Reshaping an antibody against a Planctomycetales transport-associated protein

The surface this antibody Fv covered, on a transport-associated protein from Planctomycetales, ran along a helix and onto a neighboring loop and strand. It was oily at one end and rich in charges at the other.

Target: MEALAPACALVDHVHGLLSQSPHIAPRDLQVIADEGAVRLHGTVGSFFQKQMAQELLRRVDGVERIENLLQVNW

Starting antibody: VH: EVQLVESGGGLVQPGGSLRLSCAASEFTLSDYFMSWVRQAPGKGLEWVSVIIDEDSTYYADSVKGRFTISRDNSKNTLYLQMNSLRAEDTGVYYCARQGGRGLDYWGQGTLVTVSS VL: DIQMTQSPSSLSASVGDRVTITCQASQDIKYDLNWYQQKPGKAPKLLIFDADRLQTGVPSRFSASGSGTDFTFTISSLQPEDIATYYCHQHDIYSSTFGQGTRLEIK

In silico complex, binder last:
């Protein structure tokens, strides 16, 4: 993961992308950029939504790897 | 426990068709991406196809236009329709559940033999 | 399409040996690489995901590293039950590719 300034911009972009996606409905979403990795916390409604959140991020410039800690609750 | 059971394999002539089925138990198939992977006798694994949902399916170049992946959610069953079969399509066909970590559960496979 | 090249194609080792297998991608795939084990007559089993993370229930003697185009899989102390063919796999929802496989035998 890059320096703090690029990490802040990446966090905001990722948070916006996931929060605004019509394919998932995260609650209490927290995005953390740490040591070349993006970590996701929060709640989604299904395993499909949890996996879709991860797959949406694989295509984002600056996201090298994803640690998906989203909880599945309805 | 999660189980995937393939069926529908058999002997077929070149140019023929075959439909494979994969019955899933202990999980809802539509909650996951589902894939087919094949293995020719004595050879390595070859990814064939994935279904994300009914509108999003993807295929290896070697099978595009000939194979169609689909599912019936009311039967919790995945399908692979194989048309215009060729000798090089011979192999064991596995269905696999594709989670965020990769292909985490596999069936035991069904053999397809394409021979004249 | 991405090409995945595994090395070696086969190897023999003794129980207790350290075993190393490599996988090279034809282009940068970041950490999107998994490792699978396939024993004779059985379906493959996921061992390593996201380049270096152990799947649940996999013994700690298995490990992996790498990113980008060059990836390494290691068994720190070979056990008799580790006889299998090992595959790397590039994980992508639009196109995915397995390496050719590495057959591991006991001397």
């Amino acid at each position: 993961m890059e320096a703090l300034a690029p990490a802040c911009a990446l966090v905001d972009h990722v948070h916006g992308l996931l929060s605004q996606s019509p394919h998932i409905a995260p609650r209490d979403l927290q995005v953390i950029a740490d040591e070349g990795a993006v970590r996701l916390h929060g709640t989604v409604g299904s395993f499909f939504q949890k996996q879709m959140a991860q797959e949406l991020l694989r295509r984002v410039d600056g996201v090298e790897r994803i640690e998906n800690l989203l909880q599945v609750n309805w | 426990e999660v189980q995937l059971v393939e069926s529908g394999g058999g002997l077929v002539q070149p140019g023929g068709s075959l439909r494979l089925s994969c019955a899933a138990s202990e999980f809802t198939l539509s909650d996951y991406f589902m894939s087919w992977v094949r293995q020719a006798p004595g050879k390595g694994l070859e990814w064939v196809s994935v279904i994300i949902d009914e509108d999003s399916t993807y295929y290896a170049d070697s099978v595009k236009g000939r194979f169609t992946i689909s599912r019936d959610n009311s039967k919790n069953t995945l399908y692979l329709q194989m048309n215009s079969l060729r000798a090089e399509d011979t192999g064991v066909y596995y269905c696999a559940r594709q989670g965020g970590r990769g292909l985490d559960y596999w069936g035991q496979g069904t053999l397809v033999t394409v021979s004249s | 399409d991405i090409q995945m090249t595994q090395s070696p194609s086969s190897l023999s080792a003794s129980v207790g040996d350290r075993v190393t297998i490599t996988c090279q991608a034809s282009q940068d795939i970041k950490y999107d690489l998994n490792w699978y084990q396939q024993k004779p007559g059985k379906a493959p089993k996921l061992l390593i995901f996201d380049a270096d993370r152990l799947q649940t229930g996999v013994p700690s003697r298995f490990s992996a590293s790498g990113s980008g185009t060059d990836f390494t899989f290691t068994i720190s102390s070979l056990q008799p039950e580790d006889i299998a063919t090992y595959y790397c796999h590039q994980h992508d929802i639009y196109s995915s590719t397995f390496g050719q496989g590495t057959r591991l035998e006991i001397k």

Every structure and effect here was predicted by computer, and none was measured. Numbering runs sequentially along each chain. Antibody residues are marked heavy or light, and unmarked residues are the target's. Each design was built on the best so far, called the parent.

The first design replaced heavy D with S at position 31, light D with Y at 32, and light D with E at 52. The old residues had hydrogen-bonded backbone to backbone with F48, paired with R58, and paired with R65, respectively. The predicted hold was far looser than the parent's. No reliable pose emerged to explain why.

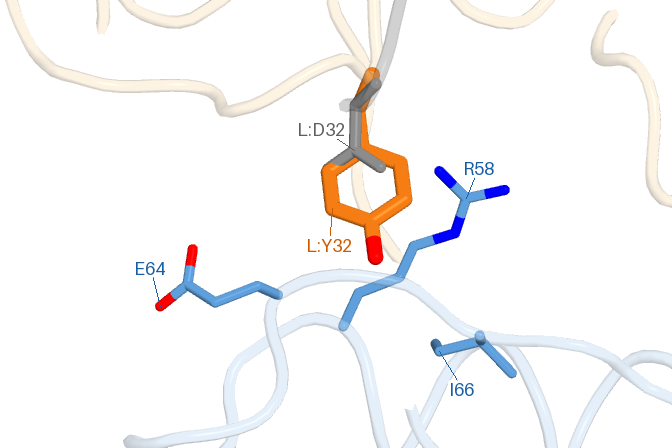
Light D to Y at position 32 near R58, E64 and I66, with old side chains gray, new ones orange and target residues blue. In every panel, a dashed line is a polar contact in that particular model; the text follows the consensus of the predictions, so the two can differ.

Next came heavy G to L at position 100 and light D to S at 32. The glycine's backbone had bonded to Q54, and the aspartate had paired with R58. Carrying both, the antibody was predicted to attach far more firmly, and it became the parent. Heavy L100 kept the backbone bond and nestled against F47, K50, Q51 and Q54, while light S32 hydrogen-bonded to R58. Leucine plausibly covered surface that glycine left bare, though neither replacement was tried alone.

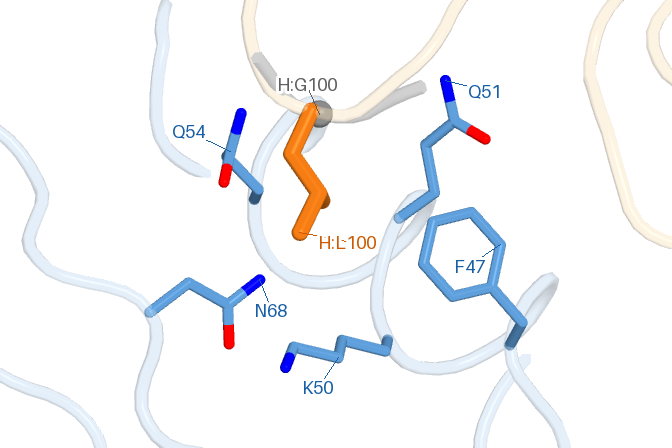
Heavy G to L at position 100, with F47, K50, Q51, Q54 and N68.

Heavy R to D at position 101 came with light D to L at 92 and light S to P at 95. Only light D92 had a steady contact, a salt bridge to R59. This design was expected to surpass the parent, and took its place. Light L92 lay against R58 and bonded to R59 through its backbone, while the other new residues made no lasting contact. Arginine's hydrocarbon stem may have suited leucine, and the swap at heavy 101 may have eased repulsion from the target's arginines.

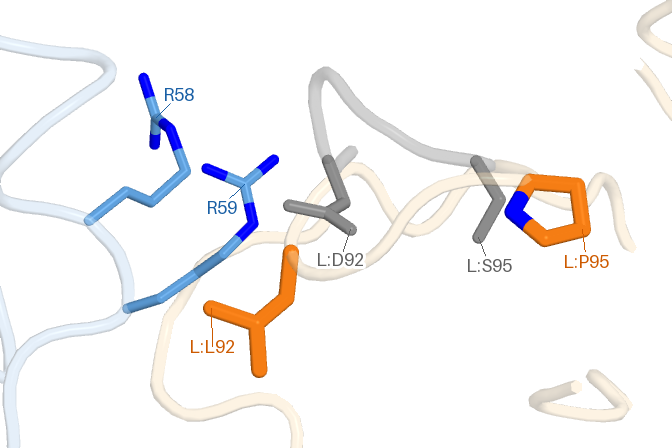
Light D to L at position 92 and S to P at 95, superimposed beside R58 and R59.

Heavy F to S at position 33 and heavy L to M at 100 followed. The phenylalanine had rested on F48, Q51, M52 and E55, and the leucine on the patch around F47. The prediction was a large setback. The pose was uncertain, but serine presumably could not cover what the ring had.

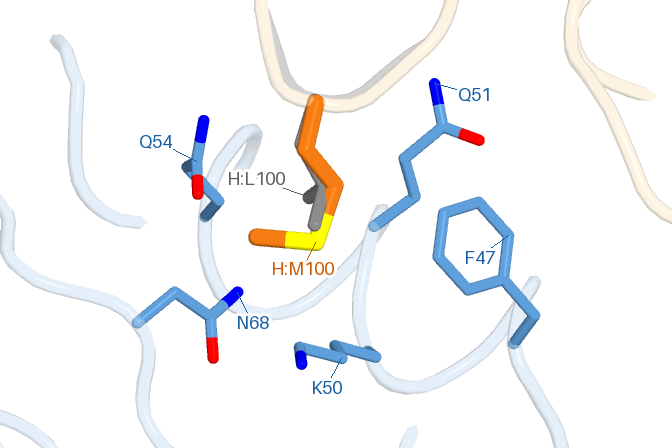
Heavy L to M at position 100, overlaid near F47, K50, Q51, Q54 and N68.

Another design took heavy G to D at position 99, light R to L at 53, and light L to T at 92. The glycine had grazed Q51, the arginine had bonded to I66's backbone beside the like-charged R65, and the leucine had contacted R58 and R59. In the model it engaged the target much less strongly than the parent. All the new residues only brushed the target, so lost packing and hydrogen bonds may have outweighed any relief from repulsion.

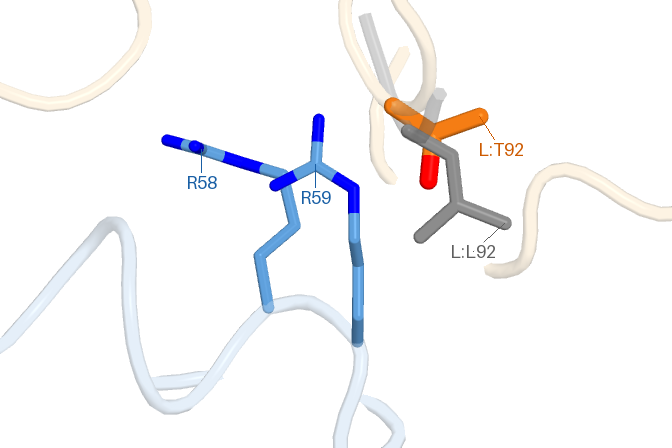
Light L to T at position 92, with R58 and R59.

Heavy F to Y at position 33, heavy L to R at 100, and light D to F at 52 altered both helix-packing residues and a partner of R65. Predicted binding dropped sharply, without a dependable pose. Arginine near K50 and a missing acid near R65 were possible causes.

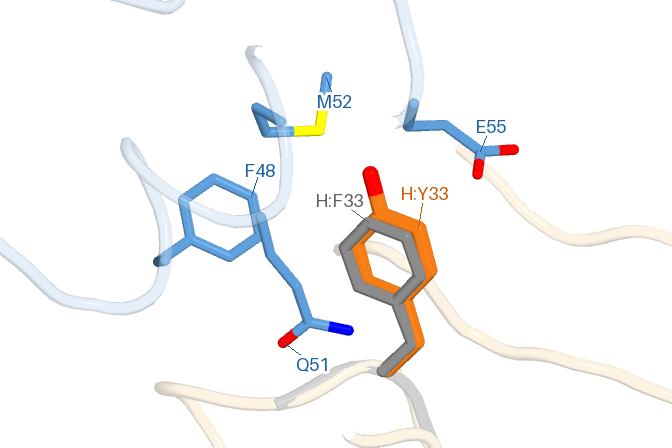
Heavy F to Y at position 33, overlaid near F48, Q51, M52 and E55.

The heavy chain then received D to L at position 31, Y to S at 32, and L to Q at 100. The aspartate had skimmed F47, F48 and Q51, while the tyrosine and leucine both leaned on F47. The modelled grip was much looser than the parent's. Heavy L31 and S32 scarcely reached F48, and heavy Q100 packed only against Q54. Uncovering F47 probably hurt.

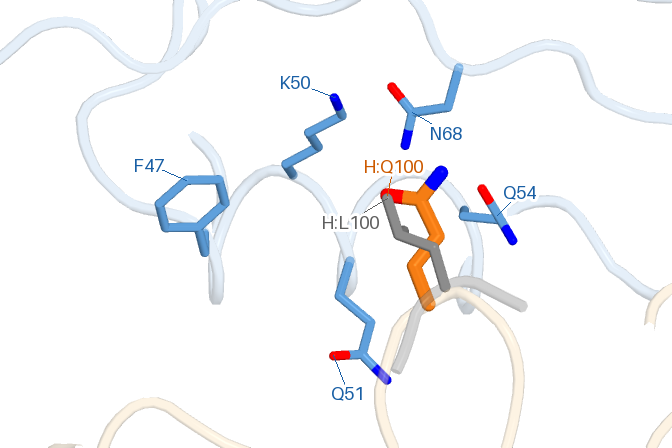
Heavy L to Q at position 100, with F47, K50, Q51, Q54 and N68.

Heavy Y to N at position 32 and Q to N at 98 joined light H to D at 91. The old residues had touched F47, bonded through the backbone to Q51, and hydrogen-bonded to R58, respectively. The antibody was predicted to attach more firmly and became the parent. Both asparagines kept the earlier contacts, and light D91 formed a salt bridge with R58. Heavy F33 and G99 gained backbone bonds to Q51, and heavy L100 to R58. Charge pairing and a closer fit may both have helped.

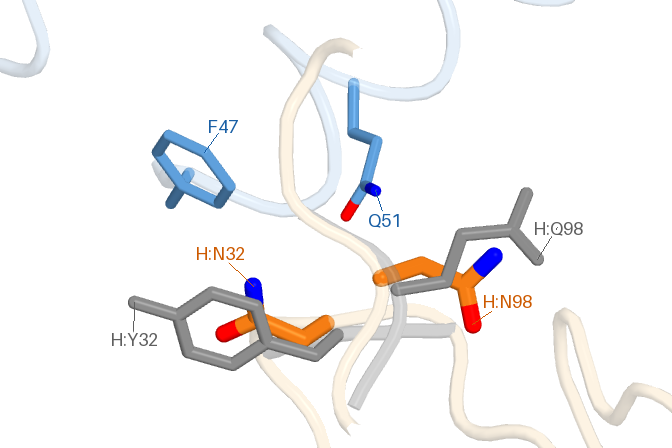
Heavy Y to N at position 32 and Q to N at 98, with F47 and Q51.

Next were heavy I to K at position 52, light S to P at 32, and light L to W at 92. The isoleucine had packed against F48, the serine had grazed R58, and the leucine had met R58 and R59. The design was expected to fall far short of the parent. Heavy K52 paired with E55 but left F48, light P32 had no steady contact, and light W92 held R58 without R59. The new salt bridge apparently could not repay the losses.

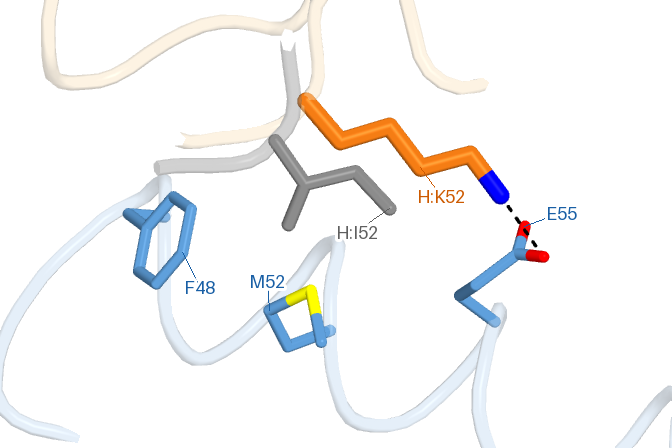
Heavy I to K at position 52, with F48, M52 and E55.

Heavy F to W at position 33 came with light D to P at 50 and Y to P at 94. These sites had engaged the patch around F48, R65 and E55, respectively. The computed result was a major setback. No trustworthy pose was found, though prolines could not have supplied the old side chains' polar bonds.

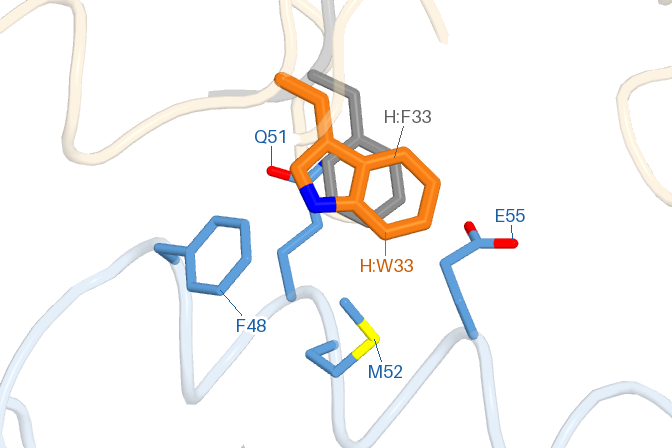
Heavy F to W at position 33, with F48, Q51, M52 and E55.

Heavy N to Q at position 98, heavy L to G at 100, and light L to D at 92 restored starting residues at sites contacting Q51, the F47 patch, and R58 and R59. Modelled engagement was far weaker than the parent's. The pose was unresolved, but the result fitted the idea that the leucines provided useful packing.

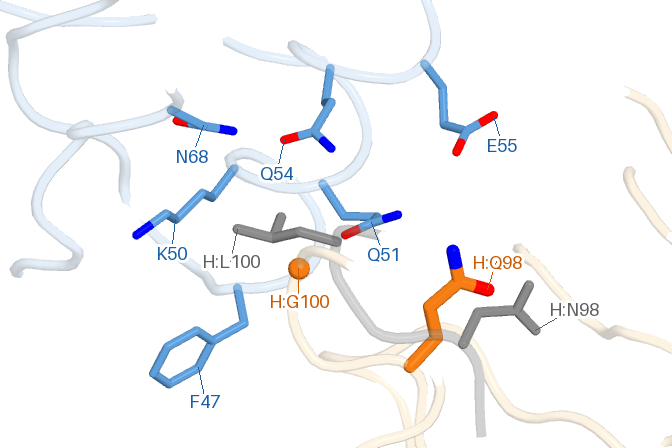
Heavy L to G at position 100 and N to Q at 98, with F47, K50, Q51, Q54, E55 and N68.

The light chain then received S to R at position 32, D to N at 52, and D to L at 91. The serine had brushed R58, and the aspartates had paired with R65 and R58. Predicted binding fell steeply, with no credible pose. Removing acids and adding a base probably suited this arginine-rich surface poorly.

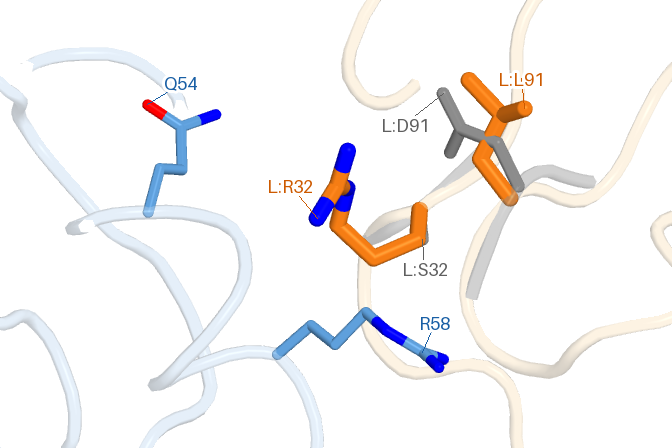
Light D to L at position 91 and S to R at 32, with Q54 and R58.

Heavy D to E at position 53 accompanied light D to L at 91. The old residues had packed against F48 and paired with R58. The predicted hold was far looser than the parent's. Heavy E53 still met F48, but light L91 hardly reached R58, and heavy G99, L100 and D101 lost hydrogen bonds to the helix. The missing salt bridge was the likelier cause.

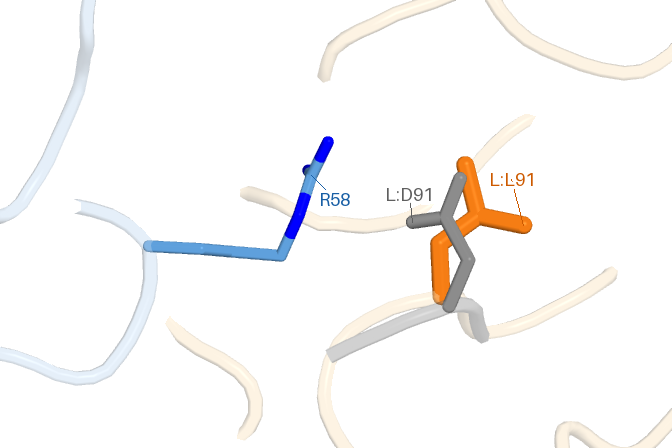
Light D to L at position 91, with R58.

Light D to Q at position 52 and R to N at 53 changed a salt-bridge partner of R65 and the residue bonded to I66's backbone. The antibody was predicted to attach much less firmly. Both amides only skimmed R65, and heavy D101 lost a salt bridge to R58 that it had in the parent. Neutral side chains seemed unable to anchor the strand.

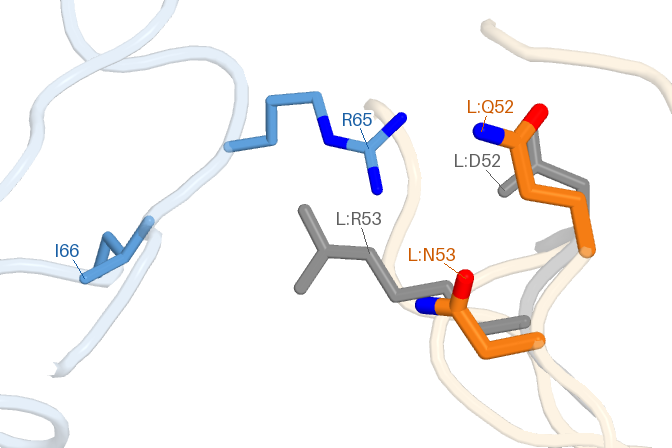
Light R to N at position 53 and D to Q at 52, with R65 and I66.

Heavy F to K at position 33 and light L to D at 92 put charges at sites that had packed around F48 and against R58. This design was expected to fall well short of the parent. Heavy K33 paired with E55 and light D92 with R59, but their packing against F48, M52 and R58 vanished, and heavy I52 slipped off F48. Salt bridges again looked a poor trade for nonpolar contact.

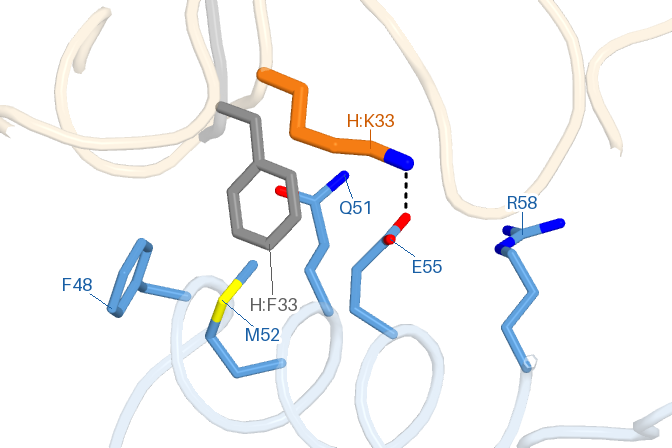
Heavy F to K at position 33, with F48, Q51, M52, E55 and R58.

The best design was the eighth, with a confidently modelled interface and far stronger predicted binding than the start. It carried heavy N32, N98, L100 and D101, and light S32, D91, L92 and P95.

Final antibody: VH: EVQLVESGGGLVQPGGSLRLSCAASEFTLSDNFMSWVRQAPGKGLEWVSVIIDEDSTYYADSVKGRFTISRDNSKNTLYLQMNSLRAEDTGVYYCARNGLDGLDYWGQGTLVTVSS VL: DIQMTQSPSSLSASVGDRVTITCQASQDIKYSLNWYQQKPGKAPKLLIFDADRLQTGVPSRFSASGSGTDFTFTISSLQPEDIATYYCHQDLIYPSTFGQGTRLEIK

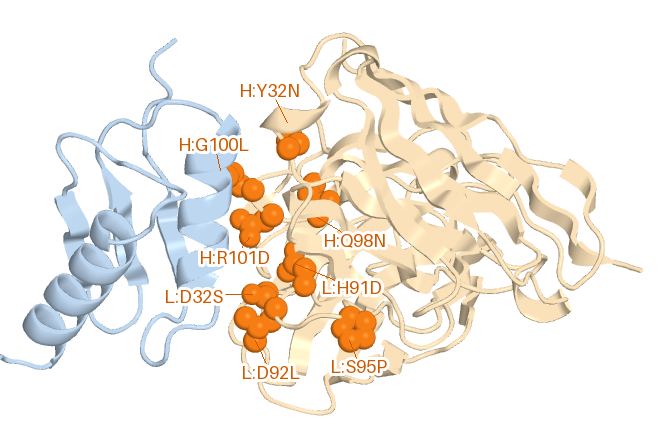
The final complex, with the target pale blue, the antibody pale orange and changed side chains as orange spheres.

Because replacements always came in groups, single-position preferences remain inferences. Along the helix, the predictions favored nonpolar cover: phenylalanine at heavy 33 and isoleucine at heavy 52 over F48, and leucine at heavy 100 beside F47, with nearby backbone bonds to Q51 and Q54. Around R58, they favored aspartates at light 91 and heavy 101, leucine at light 92, and a small serine at light 32. At the strand, they favored aspartates at light 50 and 52 for R65, and arginine at light 53 for I66's backbone. They disfavored removing those acids, shrinking the packing residues, or trading them for charges aimed at E55 or R59.